The target is a bacterial antibiotic biosynthesis monooxygenase: MTESSPSSHRVYRLDKFIVPIGVREEFLAKVKSAHQLLRNQPGFIQDFLLEQPLPDETVQIATLVEWQDQQSIDNARNAVMAAHKSSGFNAQAFTERLGIKVEMGSYQPIAM

The starting design is a nanobody: QVQLVESGGGLVQAGDSLRLSCAASGLTSSIDALGWFRQAPGREREFVASISWTGVTNYGTDSVKGRFAISRDNAKNTMYLQMNSLKPEDTAVYYCAAIRGSFFVIEVDYWGQGTQVTVSS

This is the structural model for those sequences.
Amino acid sequence: MTESSPSSHRVYRLDKFIVPIGVREEFLAKVKSAHQLLRNQPGFIQDFLLEQPLPDETVQIATLVEWQDQQSIDNARNAVMAAHKSSGFNAQAFTERLGIKVEMGSYQPIAM
Amino acid sequence: QVQLVESGGGLVQAGDSLRLSCAASGLTSSIDALGWFRQAPGREREFVASISWTGVTNYGTDSVKGRFAISRDNAKNTMYLQMNSLKPEDTAVYYCAAIRGSFFVIEVDYWGQGTQVTVSS
Repeated sequence: MTESSPSSHRVYRLDKFIVPIGVREEFLAKVKSAHQLLRNQPGFIQDFLLEQPLPDETVQIATLVEWQDQQSIDNARNAVMAAHKSSGFNAQAFTERLGIKVEMGSYQPIAM
Repeated sequence: QVQLVESGGGLVQAGDSLRLSCAASGLTSSIDALGWFRQAPGREREFVASISWTGVTNYGTDSVKGRFAISRDNAKNTMYLQMNSLKPEDTAVYYCAAIRGSFFVIEVDYWGQGTQVTVSS
């Protein structure tokens, strides 16, 4: 006699950035710094930083991060924003100045 | 259709309290948080506070954090900003906002019309 296991509460953040090639390295430096902070947050599981070329001298950068639950994501977002504010880094002005467009999403796993 | 309707603004004396309300309807699943921004005359709109649907709060400055408290009634899709110990520098139009936030960027998808708060000395 078996009962199905409860569904996973895992949540994945997949954010996609369209980045002009001329600012790729400057952008990635800041993203990698933010991901170092994420790796220290409760509920972090793993991350991936991914890239594909696009036309018109742009690239798409995708960040994929696996979290234990939604509260872990919300806490981590606040922690990164607080660290940026504390260091004087305005991430939103930075991405706007560099002409970076963002698409954001949270995803839940589909059982395989 | 997303609608954000603020209420609770007004004219008060320094040291008084006010509670702002934001009734939200039509929110999509892509919204990460509701929040408050404010804009004083001649200044840029500034972030005041936000709250996620899991209850995680964020505040814009330490002086706001010690005096203001954000809360949410998920059943009514209503967000509140309790503002205590008001000072003349809190005078501004307060806007409710529906926010998507990455680890890098906050994007406000929808704004309310704003409610005026005026604190006289």

Residues are numbered sequentially along each chain, with no antibody scheme. The structures and all effects on binding are a model's predictions, plausible but not measured.

The binder's CDR3 lies across the target's helices and strands, with F103 and F104 among largely hydrophobic side chains. In CDR1, D32 forms salt bridges with target R13 and R77. CDR2 rests along a helix, where binder S52 and T54 hydrogen-bond to target D74.

## Variant 1

What does S102Y+F104V do in CDR3?

Prediction: A loss. Binder S102 originally touches target M104, while binder F104 nestles among target F27, F89, F94 and their neighbours. The variant has no reliable placement. Valine may underfill the aromatic site or tyrosine may crowd its surroundings, but the pair cannot separate these explanations.

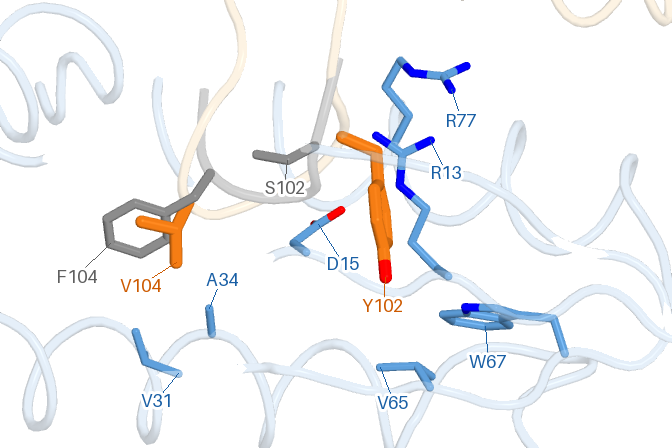
S102Y+F104V near target R13, V31 and W67, with old side chains gray, new ones orange and target residues blue. Only one of the repeated predictions is pictured each time, with dashes for its possible hydrogen bonds; the text goes by what most predictions agree on, which may be fewer bonds.

## Variant 2

How does I106V, which trims a methyl group from CDR3, fare?

Prediction: It brings a loss. Binder I106 lies against target M81 and hydrogen-bonds through its backbone to target Q92. With valine the binding position becomes uncertain. Valine has the same backbone, so reduced hydrophobic packing is a possible cause.

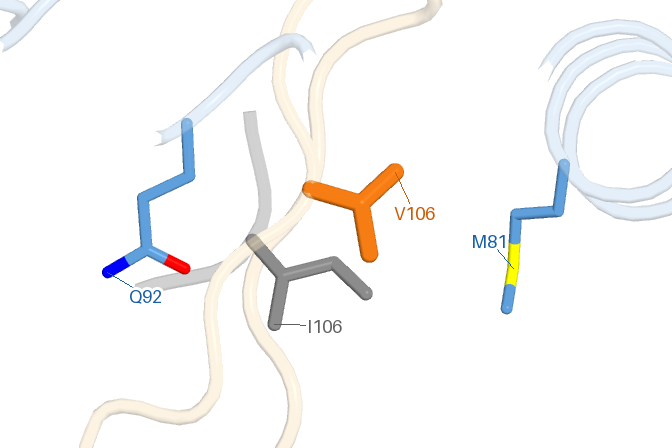
I106V with target M81 and Q92.

## Variant 3

What follows from T54H+I106Y, in CDR2 and CDR3?

Prediction: A large loss, with no dependable model of the complex. The mutations remove binder T54's hydroxyl beside target D74 and the isoleucine against target M81. Either new ring could be too bulky for its site.

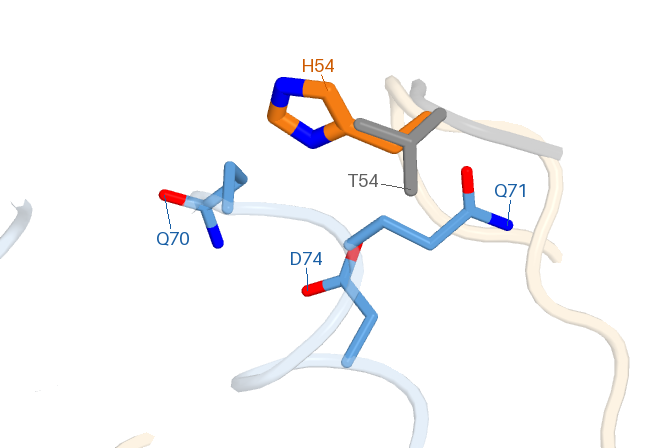
T54H laid onto the earlier design's pose, with target Q70, Q71 and D74.

## Variant 4

What happens with W53R in CDR2?

Prediction: A gain, and W53R is carried forward. The tryptophan has no consistent target contact, and the arginine only grazes target D74. Nearby, binder T54 adds packing and a backbone hydrogen bond to D74, and binder V56 reaches target N78. A positive charge near the aspartate may help the loop settle.

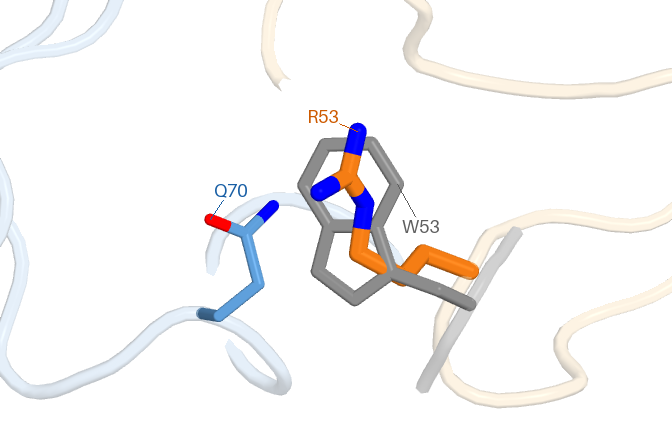
W53R with target Q70.

## Variant 5

How does T54Y+Y59W in CDR2 compare with the best design so far?

Prediction: The loss is large, and the model cannot settle on a placement. Binder T54 hydrogen-bonds to target Q71 and D74, whereas binder Y59 only brushes target K85. Replacing the closely engaged threonine seems the likelier cause, though neither mutation is tested alone.

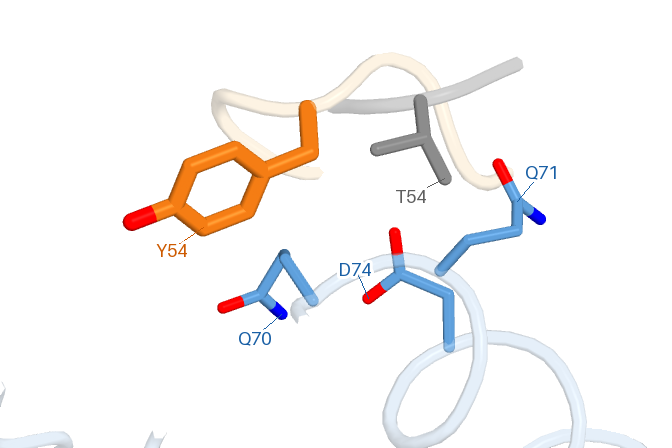
T54Y with target Q70, Q71 and D74.

## Variant 6

What comes of S52H+S102R, in CDR2 and CDR3?

Prediction: A large loss. Before the change, binder S52 hydrogen-bonds to target D74 and binder S102 touches target M104; afterwards the pose is too uncertain to read. Both replacements add bulk, and the arginine might also be repelled by target R13 and R77.

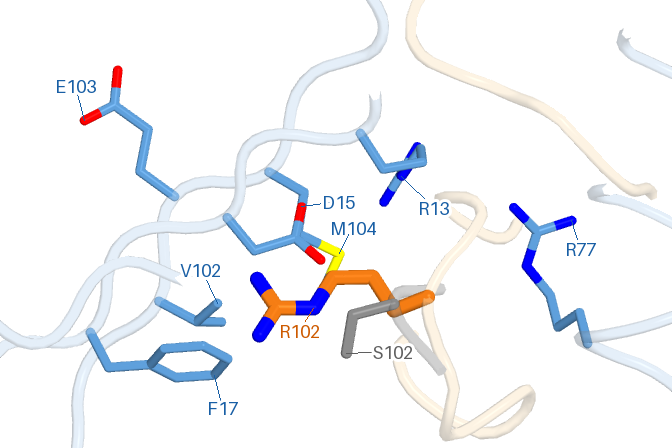
S102R laid onto the earlier design's pose, with target R13, D15, R77 and M104.

## Variant 7

What is the effect of S29F+G101M, in CDR1 and CDR3?

Prediction: A large gain, and both mutations join W53R. Binder S29 has no lasting contact, but F29 rests against target S106 and Q108. Binder M101 keeps glycine's backbone hydrogen bond to target R13, gives up the one to R77, and lies along target R77 and M81. Both side chains cover more surface, which probably helps, though their shares are unknown.

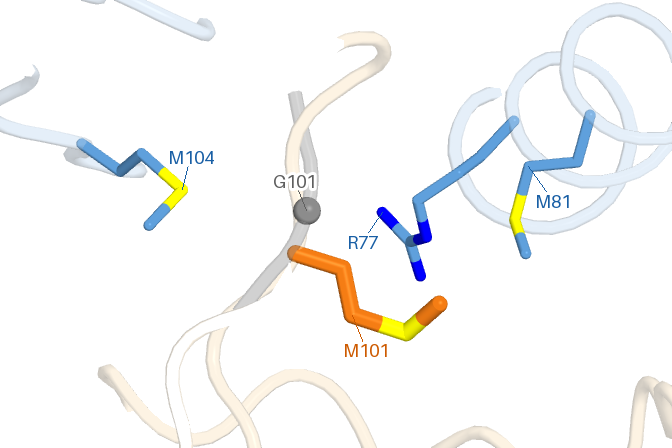
G101M with target R77, M81 and M104.

## Variant 8

Where does Y59E+R100Y, in CDR2 and CDR3, leave the design?

Prediction: Essentially unchanged, so neither mutation is kept. Binder E59 drops a marginal contact with target K85, and binder Y100 touches target M104 as the arginine does. Other contacts shift in both directions. These positions may be tolerant, or the effects may cancel.

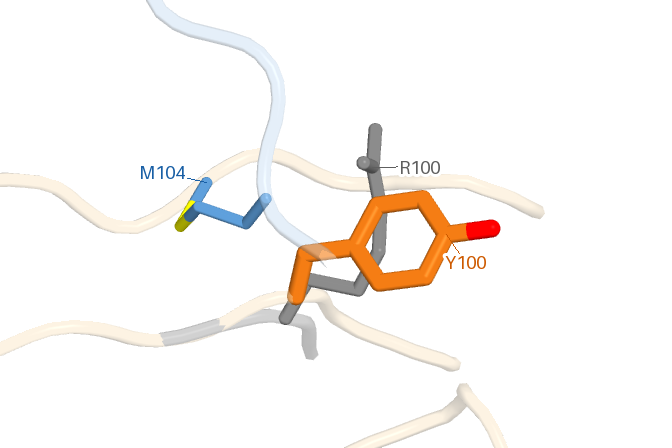
R100Y with target M104.

## Variant 9

What does F29Y+D32E do in CDR1?

Prediction: The result is a loss. Binder Y29 keeps target S106 but lets go of Q108. Binder E32 retains the salt bridge to target R13, adds one to R77 and hydrogen-bonds to target Q70 and S106, yet it also approaches the negative target D74. Repulsion or poorer ring packing may outweigh the new bonds.

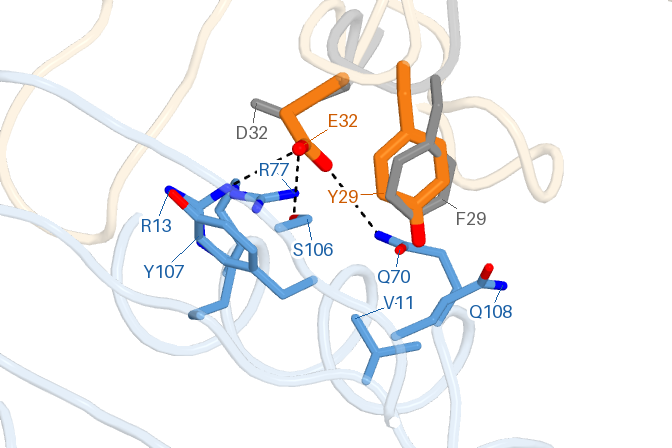
F29Y+D32E with target R13, Q70, R77, S106 and Q108.

## Variant 10

How does CDR3 respond to F104Y+V105D?

Prediction: With a large loss. Binder Y104 keeps target F17 and V31 and reaches A34, but loses K30, F89, A91, T95 and the backbone hydrogen bond with Q92. Binder D105 leaves valine's partners, target T95 and V102, for target M104. A hydroxyl and a charge are both costly to bury, so either may disturb this mostly nonpolar region.

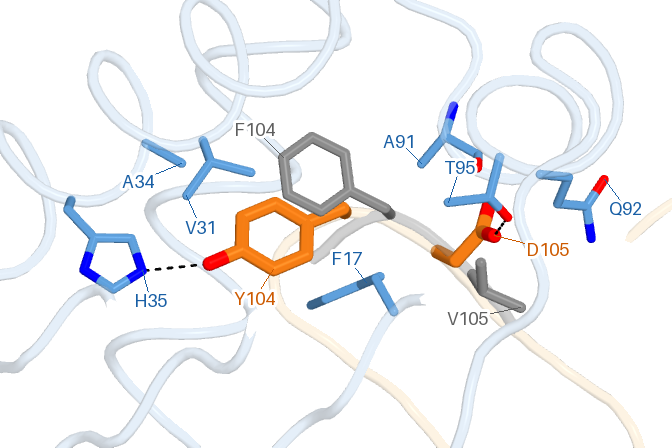
F104Y+V105D with target F17, V31, A34, Q92 and T95.

## Variant 11

What happens when D32Q replaces the acid in CDR1 with an amide?

Prediction: This mutation alone gives a large loss. Binder D32's salt bridge with target R13 disappears, and glutamine instead hydrogen-bonds to target Q70, R77 and S106. Neutral bonds apparently cannot replace the charge pairing, and the extra length may also matter.

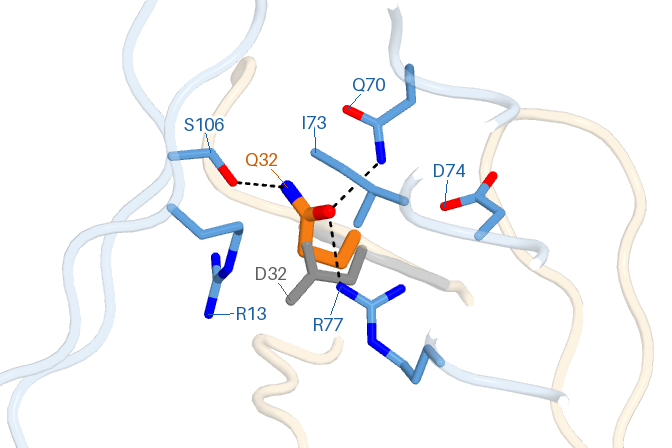
D32Q with target R13, Q70, R77 and S106.

## Variant 12

How does S52T+F104W, in CDR2 and CDR3, fare?

Prediction: It yields a gain, and both mutations enter the best design so far. Binder T52 preserves serine's hydrogen bond to target D74. Binder W104 retains target F17, K30, V31, F89 and the backbone bond with Q92, while exchanging A91 and T95 for F27 and F94. The broader ring plausibly fills this aromatic pocket better, although threonine may contribute too.

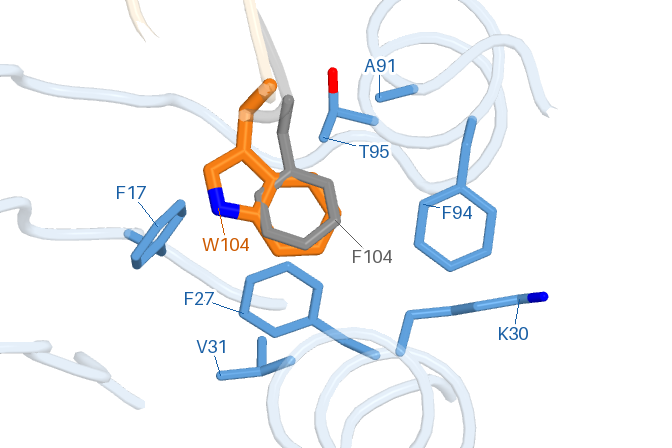
F104W with target F17, F27, K30, V31 and F94.

## Variant 13

What follows from D32S+T54I, in CDR1 and CDR2?

Prediction: A large loss. Binder S32 forfeits the salt bridge to target R13 and scarcely reaches R77. Binder I54 touches target D74 and N78 but lacks threonine's hydrogen bonds to Q71 and D74. Binder T52 also loses D74, while binder R53 gains a salt bridge to it. Weakening both polar anchors probably explains the outcome.

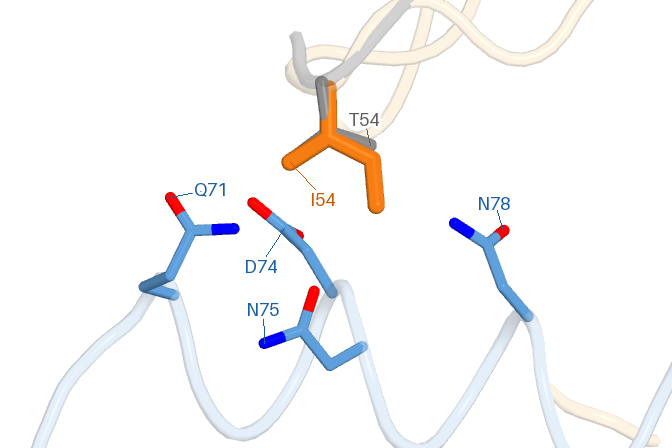
T54I with target Q71, D74 and N78, the old binder laid onto the new pose.

## Variant 14

What comes of F29L+T54S, in CDR1 and CDR2?

Prediction: A loss. Binder F29 spans target S106, Y107 and Q108, whereas leucine only skims Q108. Binder S54 keeps the hydrogen bond to target D74 but loses the one to Q71, along with the contact with Q70. Either smaller side chain may fit too loosely.

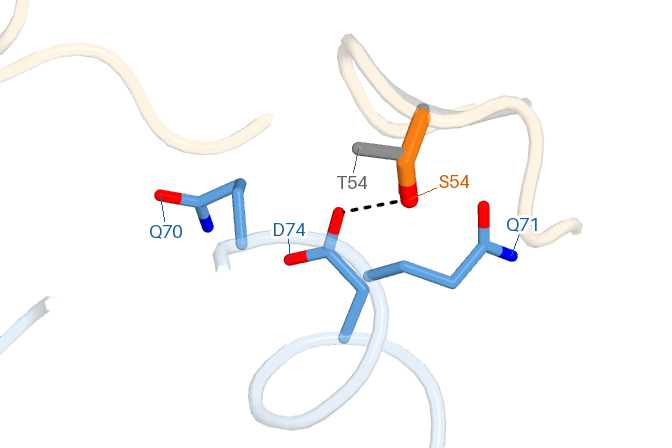
T54S with target Q70, Q71 and D74.

## Variant 15

What is the effect of T52S+V105F, in CDR2 and CDR3?

Prediction: The pair produces a large loss. Binder S52 holds target D74 as threonine does. Binder F105 keeps valine's partners, target Q92, V102 and M104, and adds T95, but binder F103 loses target A34 and binder W104 loses target F27. The new ring may displace its neighbours, though reverting position 52 could share the cost.

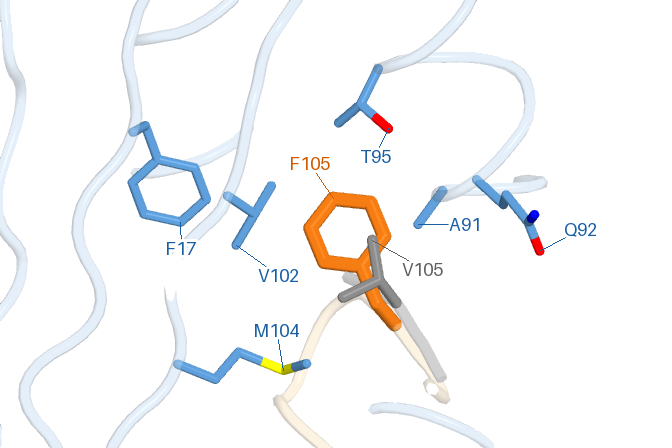
V105F with target Q92, T95, V102 and M104.

## Variant 16

What does S102E do in CDR3?

Prediction: A large loss. Binder E102 keeps serine's contact with target M104 and forms salt bridges with target R13 and R77, but comes close to the negative target D15. Repulsion and the burial of a charge may outweigh those bridges. Since tyrosine and arginine here also belong to losing variants, limited room is another possibility.

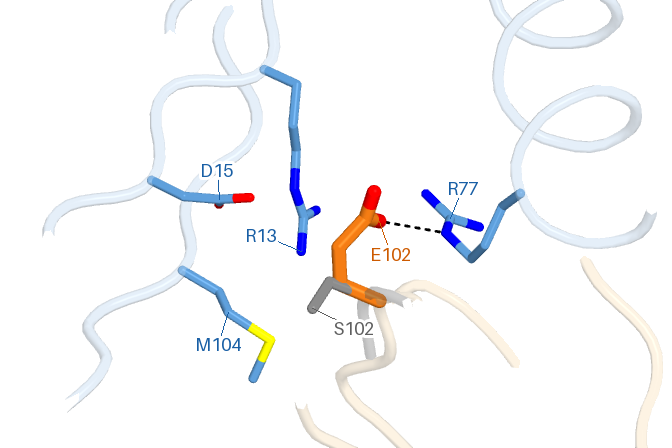
S102E with target R13, D15, R77 and M104.

## Variant 17

How does S102T+F103N in CDR3 compare?

Prediction: It comes out as a loss. Binder T102 keeps target M104, adds D15 and F17, and makes a backbone hydrogen bond to R77. Binder N103 keeps target L38, reaches R13 and V65 and hydrogen-bonds to W67, but abandons phenylalanine's contacts with A34, V80 and H84. Losing that hydrophobic filling is a plausible cause, though threonine's role is unresolved.

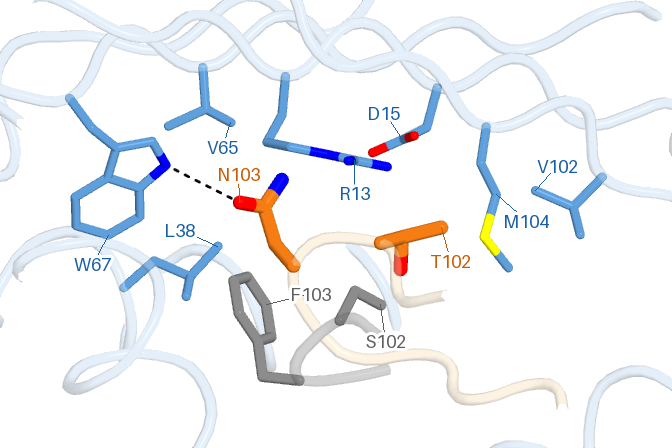
S102T+F103N with target D15, L38, W67 and M104, the old binder laid onto the new pose.

## What the target wants

The best design overall carries S29F+S52T+W53R+G101M+F104W, a large predicted gain over the start, and its interface is modelled with confidence.

Its sequence is: QVQLVESGGGLVQAGDSLRLSCAASGLTFSIDALGWFRQAPGREREFVASITRTGVTNYGTDSVKGRFAISRDNAKNTMYLQMNSLKPEDTAVYYCAAIRMSFWVIEVDYWGQGTQVTVSS

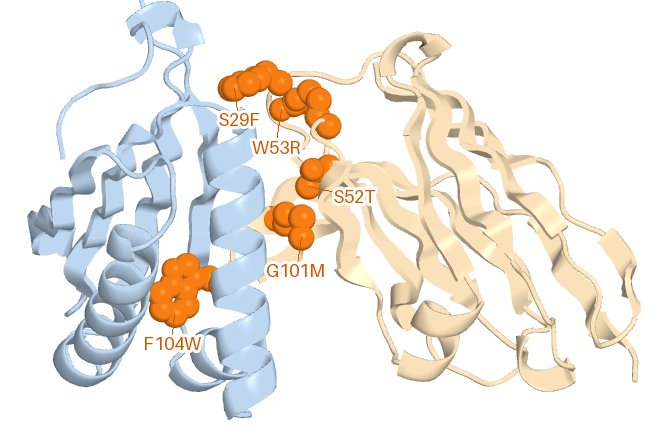
The final complex, with the target pale blue, the binder pale orange and side chains that differ from the start as orange spheres.

The predictions favor a hydrophobic CDR3, with binder F103 against target A34, L38 and V80, and binder W104 among target F17, F27, F89 and F94. Around these they favor methionine at binder position 101, a small serine at 102, a compact valine at 105 and isoleucine at 106. In CDR1, phenylalanine at 29 covers target S106 to Q108.

The favored polar anchors are binder D32, paired with target R13, and the short hydroxyl side chains of binder T52 and T54 at target D74, with R53 nearby. Many of these preferences come from paired mutations; those at 32, 53, 102 and 106 have support from single ones.

The predictions argue against neutralizing binder position 32, putting rings at 52 or 54, shrinking the CDR3 aromatics, or adding bulk or charge at 102 or 105. Extra salt bridges are no assurance of a predicted gain when they bring an acid close to target D15 or D74.